The target is a universal stress protein from Paenibacillus.

Target sequence: MLFNNVLVPYDGTEQSRKALESAIDMLKLNPAAKLFVLHVYDFKKMYMADSVLTVPVSVNMEQYEIAEQIVEEAKQRVASLANETHVELQQGTPAQMILEFGKKHAIDFIVIGSRGLRPIGEWVLGSVSHHVVQHTQVPVLVIK

Starting binder sequence: DDDDDDEDAGLVAVVLQRPSGRRFEFTLRLNSQAERNIERFRRAFRRAVENDEEGSPVMTEEDDELLQRVVRVLRILAQ

A model of the two together, with the target as the first chain:
């Protein structure tokens, strides 16, 4: 029995696009499976950096607009997939939101991107991917 | 960072947790030798189970099902 609820954390980078395409290929052979694509954007740095007052309110609006463009682009990439798909946008701490989303939607497989390998053969993960891999209980496929 | 050669194309990592046990991490290439590499992954998982001090050191039906599902995904991606 294949996995039923697949999550792709997505930020519009080449690595996350490759992860999304891999998940799409994975789901084509299981038409009952659902695909969840989640983008998380975070305003918390602005609040936590109170002593550095260089980020105006208009920058927050631009970040939201960029986040919406990322979501719209992801919707276009999954538009031809026959499976049930959910493309979602949330505001918060990315790794935490991804893990909480996974529990809420009974995600049973995560496909996530990476930056590459270190000279000793270990993956070079972004901080979000690293945190997700360390704290999730479901299988994770990490895509280069 | 992103200028890997075609020989390194298809590099993936698999992170698994046994239903009753420990978390494992594996790396393999889904290139022209993908079936060989997938078989090496299958053997590595079985060896990791045999060395698992926290869980049963014997492959269970649940372990086999988990492994089969992941192998099928890897084969799909290797095509």
């Amino acid at each position: 029995m294949l996995f039923n609820n697949v999550l792709v954390p997505y930020d519009g980078t080449e690595q996350s696009r490759k992860a999304l395409e891999s998940a799409i290929d994975m789901l084509k052979l299981n038409p009952a499976a659902k695909l969840f694509v989640l983008h998380v954007y975070d305003f918390k740095k602005m609040y936590m950096a109170d002593s550095v007052l260089t980020v105006p309110v208009s920058v927050n609006m631009e970040q939201y607009e960029i986040a919406e463009q990322i979501v719209e682009e992801a919707k276009q990439r999954v538009a031809s997939l026959a499976n049930e798909t959910h493309v979602e946008l949330q505001q918060g701490t990315p790794a935490q939101m991804i893990l909480e989303f996974g529990k809420k939607h009974a995600i049973d497989f995560i496909v996530i991107g990476s930056r590459g390998l270190r000279p000793i053969g270990e993956w070079v993960l972004g901080s979000v991917s690293h945190h997700v891999v360390q704290h999730t209980q479901v299988p994770v496929l990490v895509i280069k | 960072d992103d200028d890997d050669d075609d020989e390194d194309a298809g590099l993936v990592a698999v992170v698994l947790q046994r239903p009753s046990g420990r978390r494992f991490e594996f790396t393999l290439r889904l290139n022209s030798q993908a079936e060989r590499n997938i078989e090496r992954f299958r053997r590595a998982f079985r060896r990791a189970v045999e060395n698992d001090e926290e869980g049963s050191p014997v492959m269970t039906e649940e372990d086999d099902e988990l492994l089969q599902r992941v192998v099928r995904v890897l084969r799909i991606l290797a095509q």

All structures here are computer models of the binder with its target, and every outcome is a prediction drawn from them, not a measurement.

The first design makes the mutation R23L in the binder's second strand, where Arg23 hydrogen-bonds to the backbone of the target's Thr136. It ranks lower than the starting binder, which remains the incumbent. Leu23 only grazes the target's Val133 and Gln134. Leucine's side chain cannot donate a hydrogen bond, which probably explains the loss.

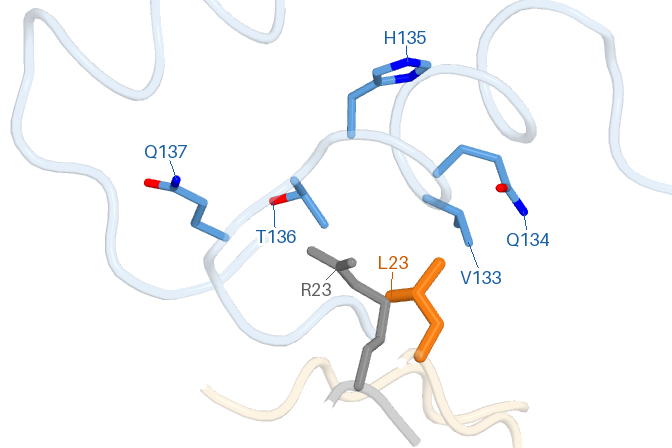
R23L near target residues Val133 to Gln137, with the old side chain in gray, the new one in orange and the target's residues in blue. Each close-up shows one of several predicted models, with close polar atoms joined by dashes; the description keeps to bonds found in a majority of the models.

A13W changes the binder's first strand, where Ala13 pairs its backbone with the target's Val142 and rests against Val142 and Trp123. The ranking hardly moves, and alanine stays. Tryptophan keeps these contacts and also reaches the target's Leu125, so there seems to be room for a larger residue, though the added bulk brings no clear gain.

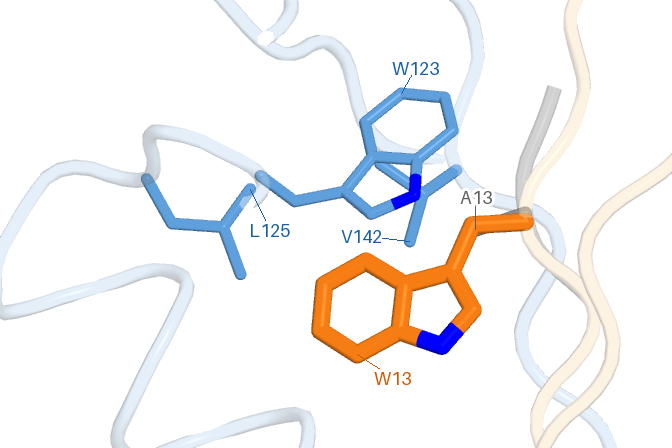
A13W beside the target's Trp123, Leu125 and Val142.

In the binder's second helix, L66V shortens a leucine that just brushes the target's Pro139. The design ranks higher and becomes the incumbent. Valine touches Pro139 just as lightly, so the contacts do not explain the improvement.

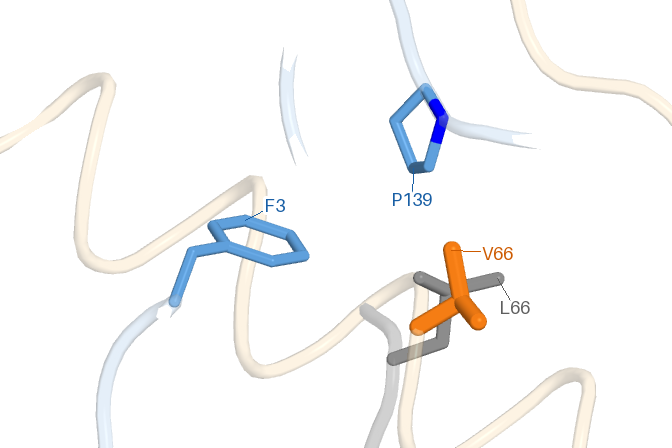
L66V with the target's Phe3 and Pro139.

Next comes A13L, replacing an alanine that in the incumbent's model contacts the target's Val142 through both backbone and side chain. The mutation is predicted to strengthen binding greatly and is carried forward. Leu13 keeps the backbone pairing and lies against both Trp123 and Val142. A medium-sized, flexible hydrocarbon probably fits this greasy patch better than either alanine's methyl group or tryptophan's rigid rings.

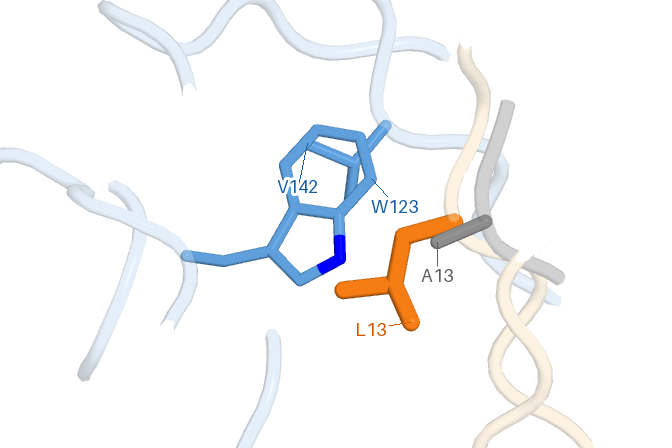
A13L next to the target's Trp123 and Val142.

Q17E, R23Y and R69Q arrive together. The binder's Gln17, in the first strand, hydrogen-bonds to the backbone of the target's Val138, while Arg23 leans on the target's Gln134 and Arg69, in the second helix, on its Phe3. This design ranks far lower, and the model cannot place it reliably on the target. Three interface residues change at once, so none can be singled out.

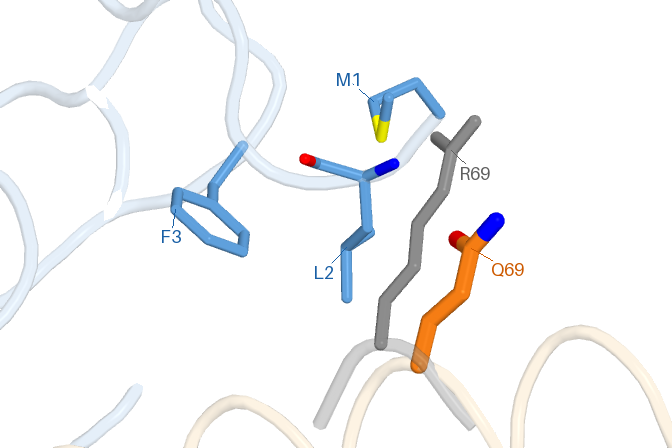
R69Q with the target's Met1, Leu2 and Phe3.

Another design combines L16I in the first strand with R72N and L74V in the second helix. The binder's Leu16 sits against the target's Pro139, Arg72 lies on Leu2, and Leu74 skims Leu141. The combination is predicted to destabilize the complex and is dropped. Asn72 still touches Leu2 and gains a hydrogen bond to Met1's backbone, but Ile16 and Val74 make no consistent contact. The binder's Leu11 also slips off the target's Leu117 and Lys144. Lost packing may outweigh the new bond and the fresh contacts that the helix makes with Phe109 and Pro139.

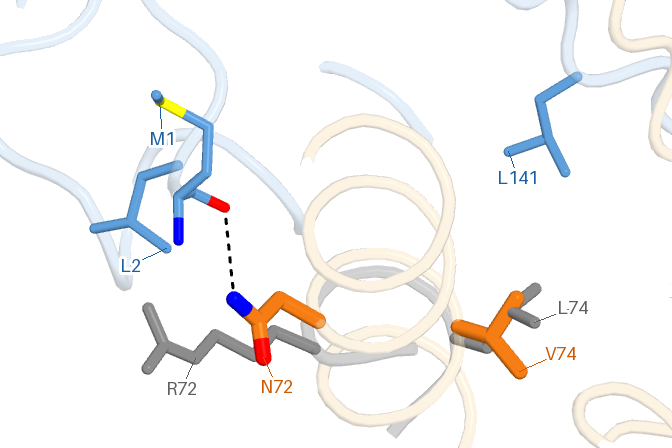
R72N and L74V near the target's Met1, Leu2 and Leu141.

D6S and Q79E alter binder loop residues with no lasting hold on the target. They come with V15L, at a first-strand valine that pairs its backbone with the target's Val140 and touches Val133. Predicted binding weakens sharply, so the incumbent stands. Leu15 keeps the pairing and adds side-chain contact with Val140, while the binder's Val70 loses the target's Phe3. Valine suits strands well and leucine may fit less comfortably, but the loop mutations could also contribute.

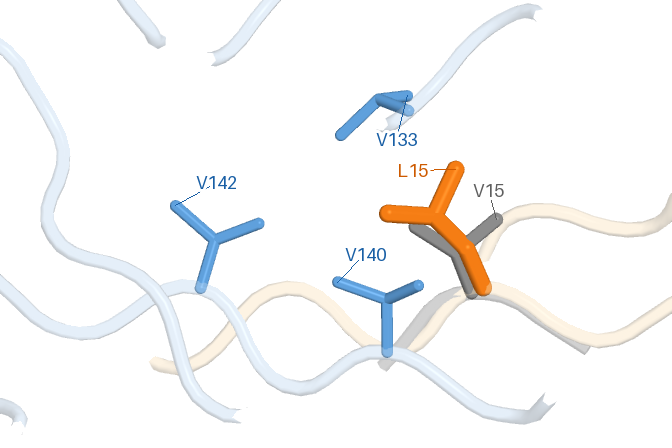
V15L among the target's Val133, Val140 and Val142.

L13F puts an aromatic ring in place of the leucine that contacts the target's Trp123 and Val142. The design ranks far below the incumbent, and no dependable bound arrangement emerges. Size alone is an unlikely cause, since the larger tryptophan did about as well as alanine. The shape of the side chain may matter more.

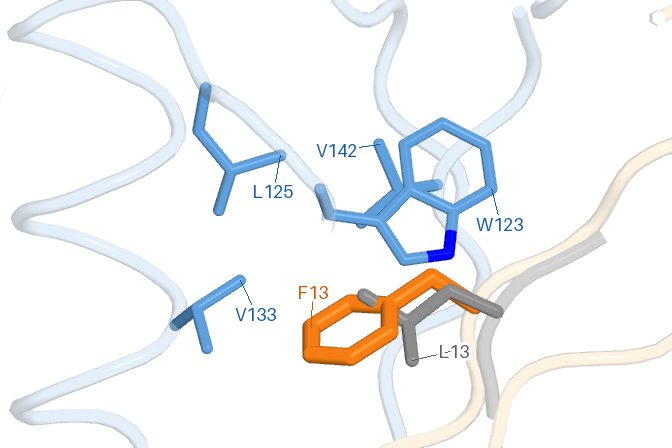
L13F with the target's Trp123, Leu125, Val133 and Val142.

The next design carries D8E, Q17V and T27P. The binder's Asp8, in a loop, forms a salt bridge with the target's Lys144. Gln17 bonds to the backbone of Val138, and Thr27, in the second strand, touches and hydrogen-bonds to Trp123. Together the mutations are predicted to stabilize the complex, and all three enter the incumbent.

Glu8 has no regular partner and Pro27 scarcely meets Trp123, but Val17 settles against the target's Thr136 and Gln137, and the binder's Val15 gains contact with Val140. Better packing along the first strand may more than repay the lost polar contacts, though no mutation can be credited alone.

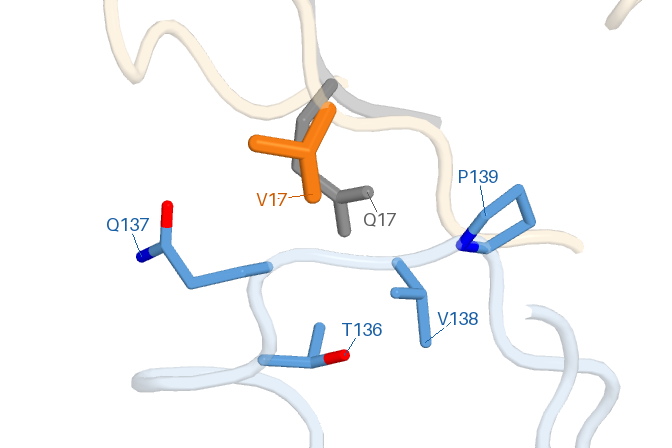
Q17V alongside the target's Thr136, Gln137, Val138 and Pro139.

R23E reverses the charge of an arginine that now hydrogen-bonds to the backbones of the target's Gln134 and Thr136 and lies against Gln134 and His135. It ranks lower, and arginine stays. Glu23 retains only the packing on Gln134. Backbone carbonyls near the end of a target helix favor hydrogen-bond donors and positive charge, and glutamate, like leucine, offers neither, which probably accounts for both results.

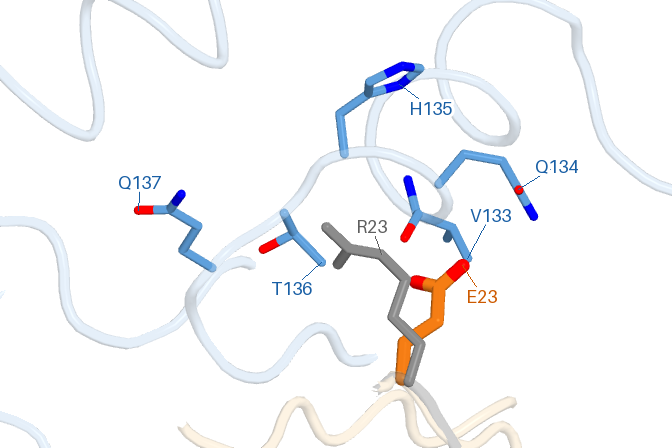
R23E near the target's Val133, Gln134, His135, Thr136 and Gln137.

L16A, V66A and L77E change three hydrophobic binder residues. Leu16 rests on the target's Pro139, Val66 lightly touches Phe3 and Pro139, and Leu77, in the second helix, meets Ser22. The design is predicted to destabilize the complex severely, and its position on the target becomes uncertain. The alanines remove nonpolar surface and the glutamate brings a negative charge near the target's Asp25. Either effect could be responsible.

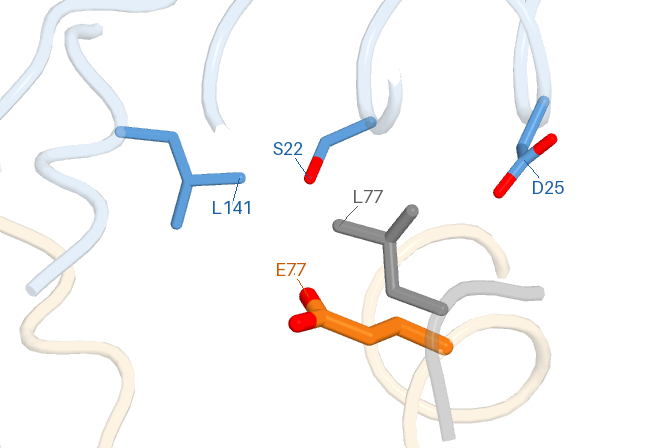
L77E, overlaid on the earlier design's pose, with the target's Ser22, Asp25 and Leu141.

V12M and L13I in the first strand are paired with R69F in the second helix. The binder's Val12 contacts the target's Leu141, Leu13 contacts Val142, and Arg69 stretches across Met1, Leu2 and Phe3. The result ranks lower and is set aside. Met12 additionally reaches Ile143, Ile13 touches Trp123 as well as Val142, and Phe69 lies on Phe3, Met26 and Leu29. Meanwhile, the binder's Val70 and Val73 lose Phe3, and Arg72 loses Leu2. The new ring may be displacing its neighbors, although the strand mutations cloud that reading.

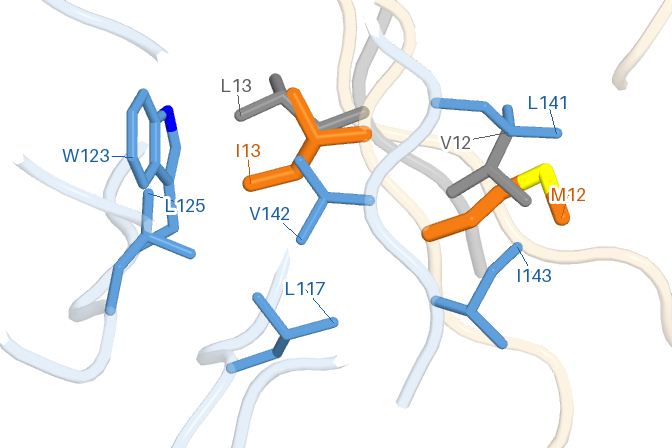
L13I and V12M with the target's Trp123, Leu125, Leu141, Val142 and Ile143.

L13M comes with the second-helix mutations V73L and I76M. Leu13 sits on the target's Val142, Val73 nestles among Phe3, Met26 and Phe109, and Ile76 touches Met26 and Leu29. The trio is predicted to weaken binding and is not kept. Met13 extends to Trp123 and Leu125, Leu73 keeps valine's partners, and Met76 trades Met26 for Leu2. The chemistry remains hydrophobic throughout, so a poorer match of shapes is a plausible cause.

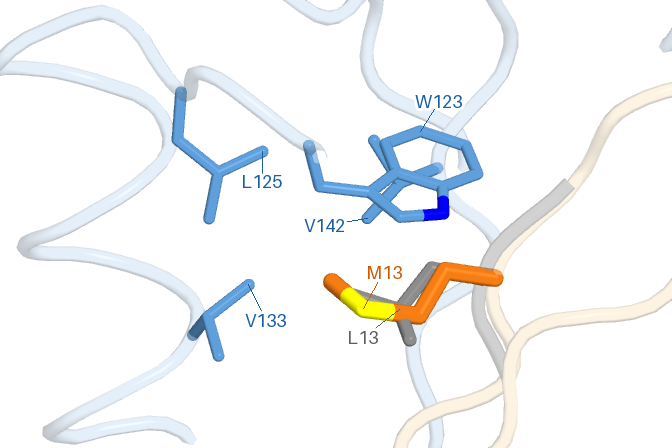
L13M beside the target's Trp123, Leu125, Val133 and Val142.

L11R replaces a first-strand leucine that pairs its backbone with the target's Lys144 and lies against Lys144 and Trp123. The ranking is essentially unchanged, and leucine is retained. Arg11 preserves these contacts despite bringing its positive charge close to Lys144. Its long hydrocarbon stem probably stands in for leucine.

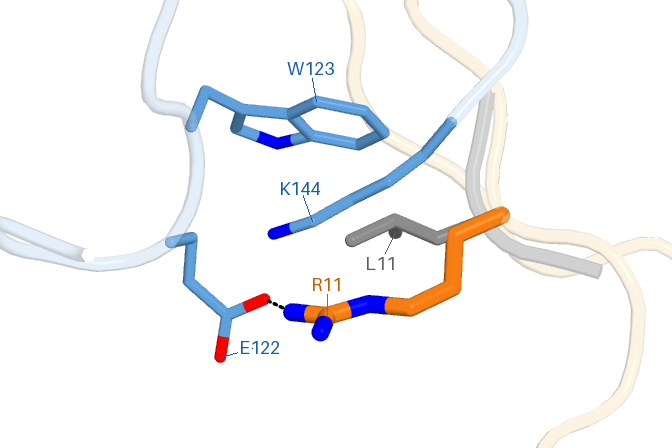
L11R near the target's Glu122, Trp123 and Lys144.

E25F changes a second-strand glutamate that faintly touches the target's Val133 and Gln134. It is joined by Q33D and S56D, at loop positions without stable target contacts. The design ranks about level with the incumbent, which stays. Phe25 settles on the target's Ile120 and Val133, and neither aspartate engages the target. Any benefit from the ring is apparently small or offset elsewhere.

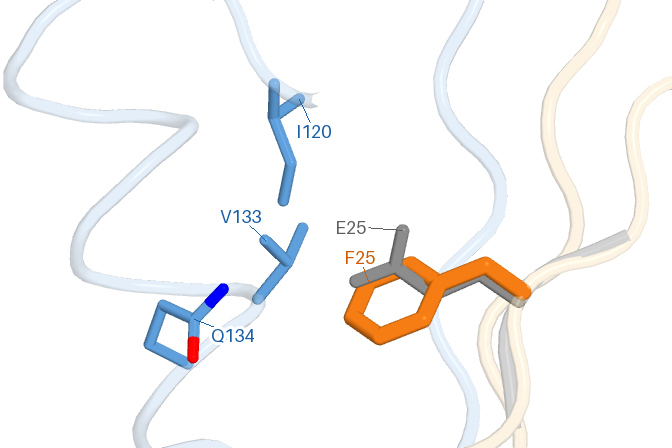
E25F with the target's Ile120, Val133 and Gln134.

V12T, L13H and R23H alter the binder residues that contact the target's Leu141, Val142 and the stretch from Gln134 to Thr136, respectively. This design ranks far lower and is discarded. Thr12 stays on Leu141 and bonds to Val142's backbone, His13 touches Trp123 and Val142, and His23 bonds to Val133's backbone in place of arginine's partners. The binder's Leu16 also loses Pro139. Putting polar groups against greasy surfaces is probably costly, and giving up Arg23 may add to the damage.

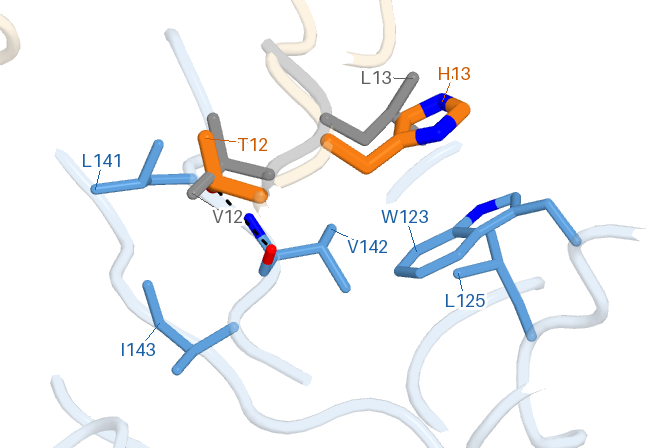
L13H and V12T with the target's Trp123, Leu125, Leu141, Val142 and Ile143.

R72M, V73I and L74A change consecutive residues in the second helix. Arg72 lies on the target's Leu2, Val73 meets Phe3, Met26 and Phe109, and Leu74 brushes Leu141. Binding is predicted to weaken, leaving the incumbent in place. Met72 adds contact with Phe3, Ile73 keeps the same partners, and Ala74 no longer reaches the target consistently. Crowding at position 73 or lost packing at 74 could explain it, but neither is tested alone.

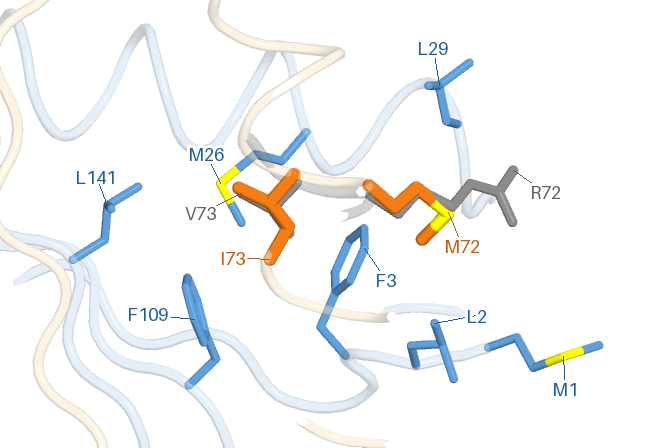
V73I and R72M among the target's Met1, Leu2, Phe3, Met26, Leu29 and Phe109.

The best design overall carries D8E, A13L, Q17V, T27P and L66V. It ranks far higher than the starting binder, and its interface is predicted with confidence.

Final binder sequence: DDDDDDEEAGLVLVVLVRPSGRRFEFPLRLNSQAERNIERFRRAFRRAVENDEEGSPVMTEEDDEVLQRVVRVLRILAQ

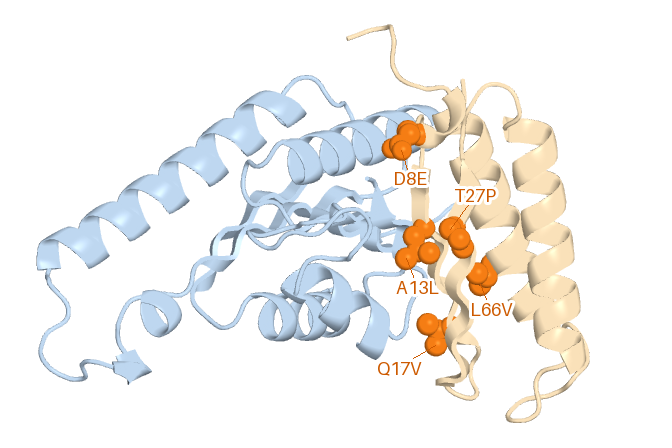
The final complex, with the target in pale blue, the binder in pale orange and the side chains that differ from the start as orange spheres.

For this target, the predictions favor a binder strand whose positions 11, 13 and 15 pair with the backbones of the target's Lys144, Val142 and Val140. Leucine at 13 gives the clearest single gain, while tryptophan is no better than alanine and phenylalanine fares badly. Position 11 accepts leucine or arginine. The best design has aliphatic residues along the rest of this strand, with valines at 12, 15 and 17 and leucine at 16. In the second strand, the models prefer arginine at 23, where it can donate hydrogen bonds to the backbones of the target's Gln134 and Thr136.

On the binder's second helix, valine is favored over leucine at 66. Arg69 and Arg72 cover the target's first few residues, while Val70, Val73, Ile76 and Leu77 supply nonpolar contact with Phe3, Ser22, Met26, Leu29 and Phe109. The predictions argue against removing Arg23 and, less directly because those mutations came in groups, against shrinking the hydrophobic contact residues or making them polar. They also give little reason to add bulk for its own sake, since several side chains that touch more of the target belong to designs that rank no higher.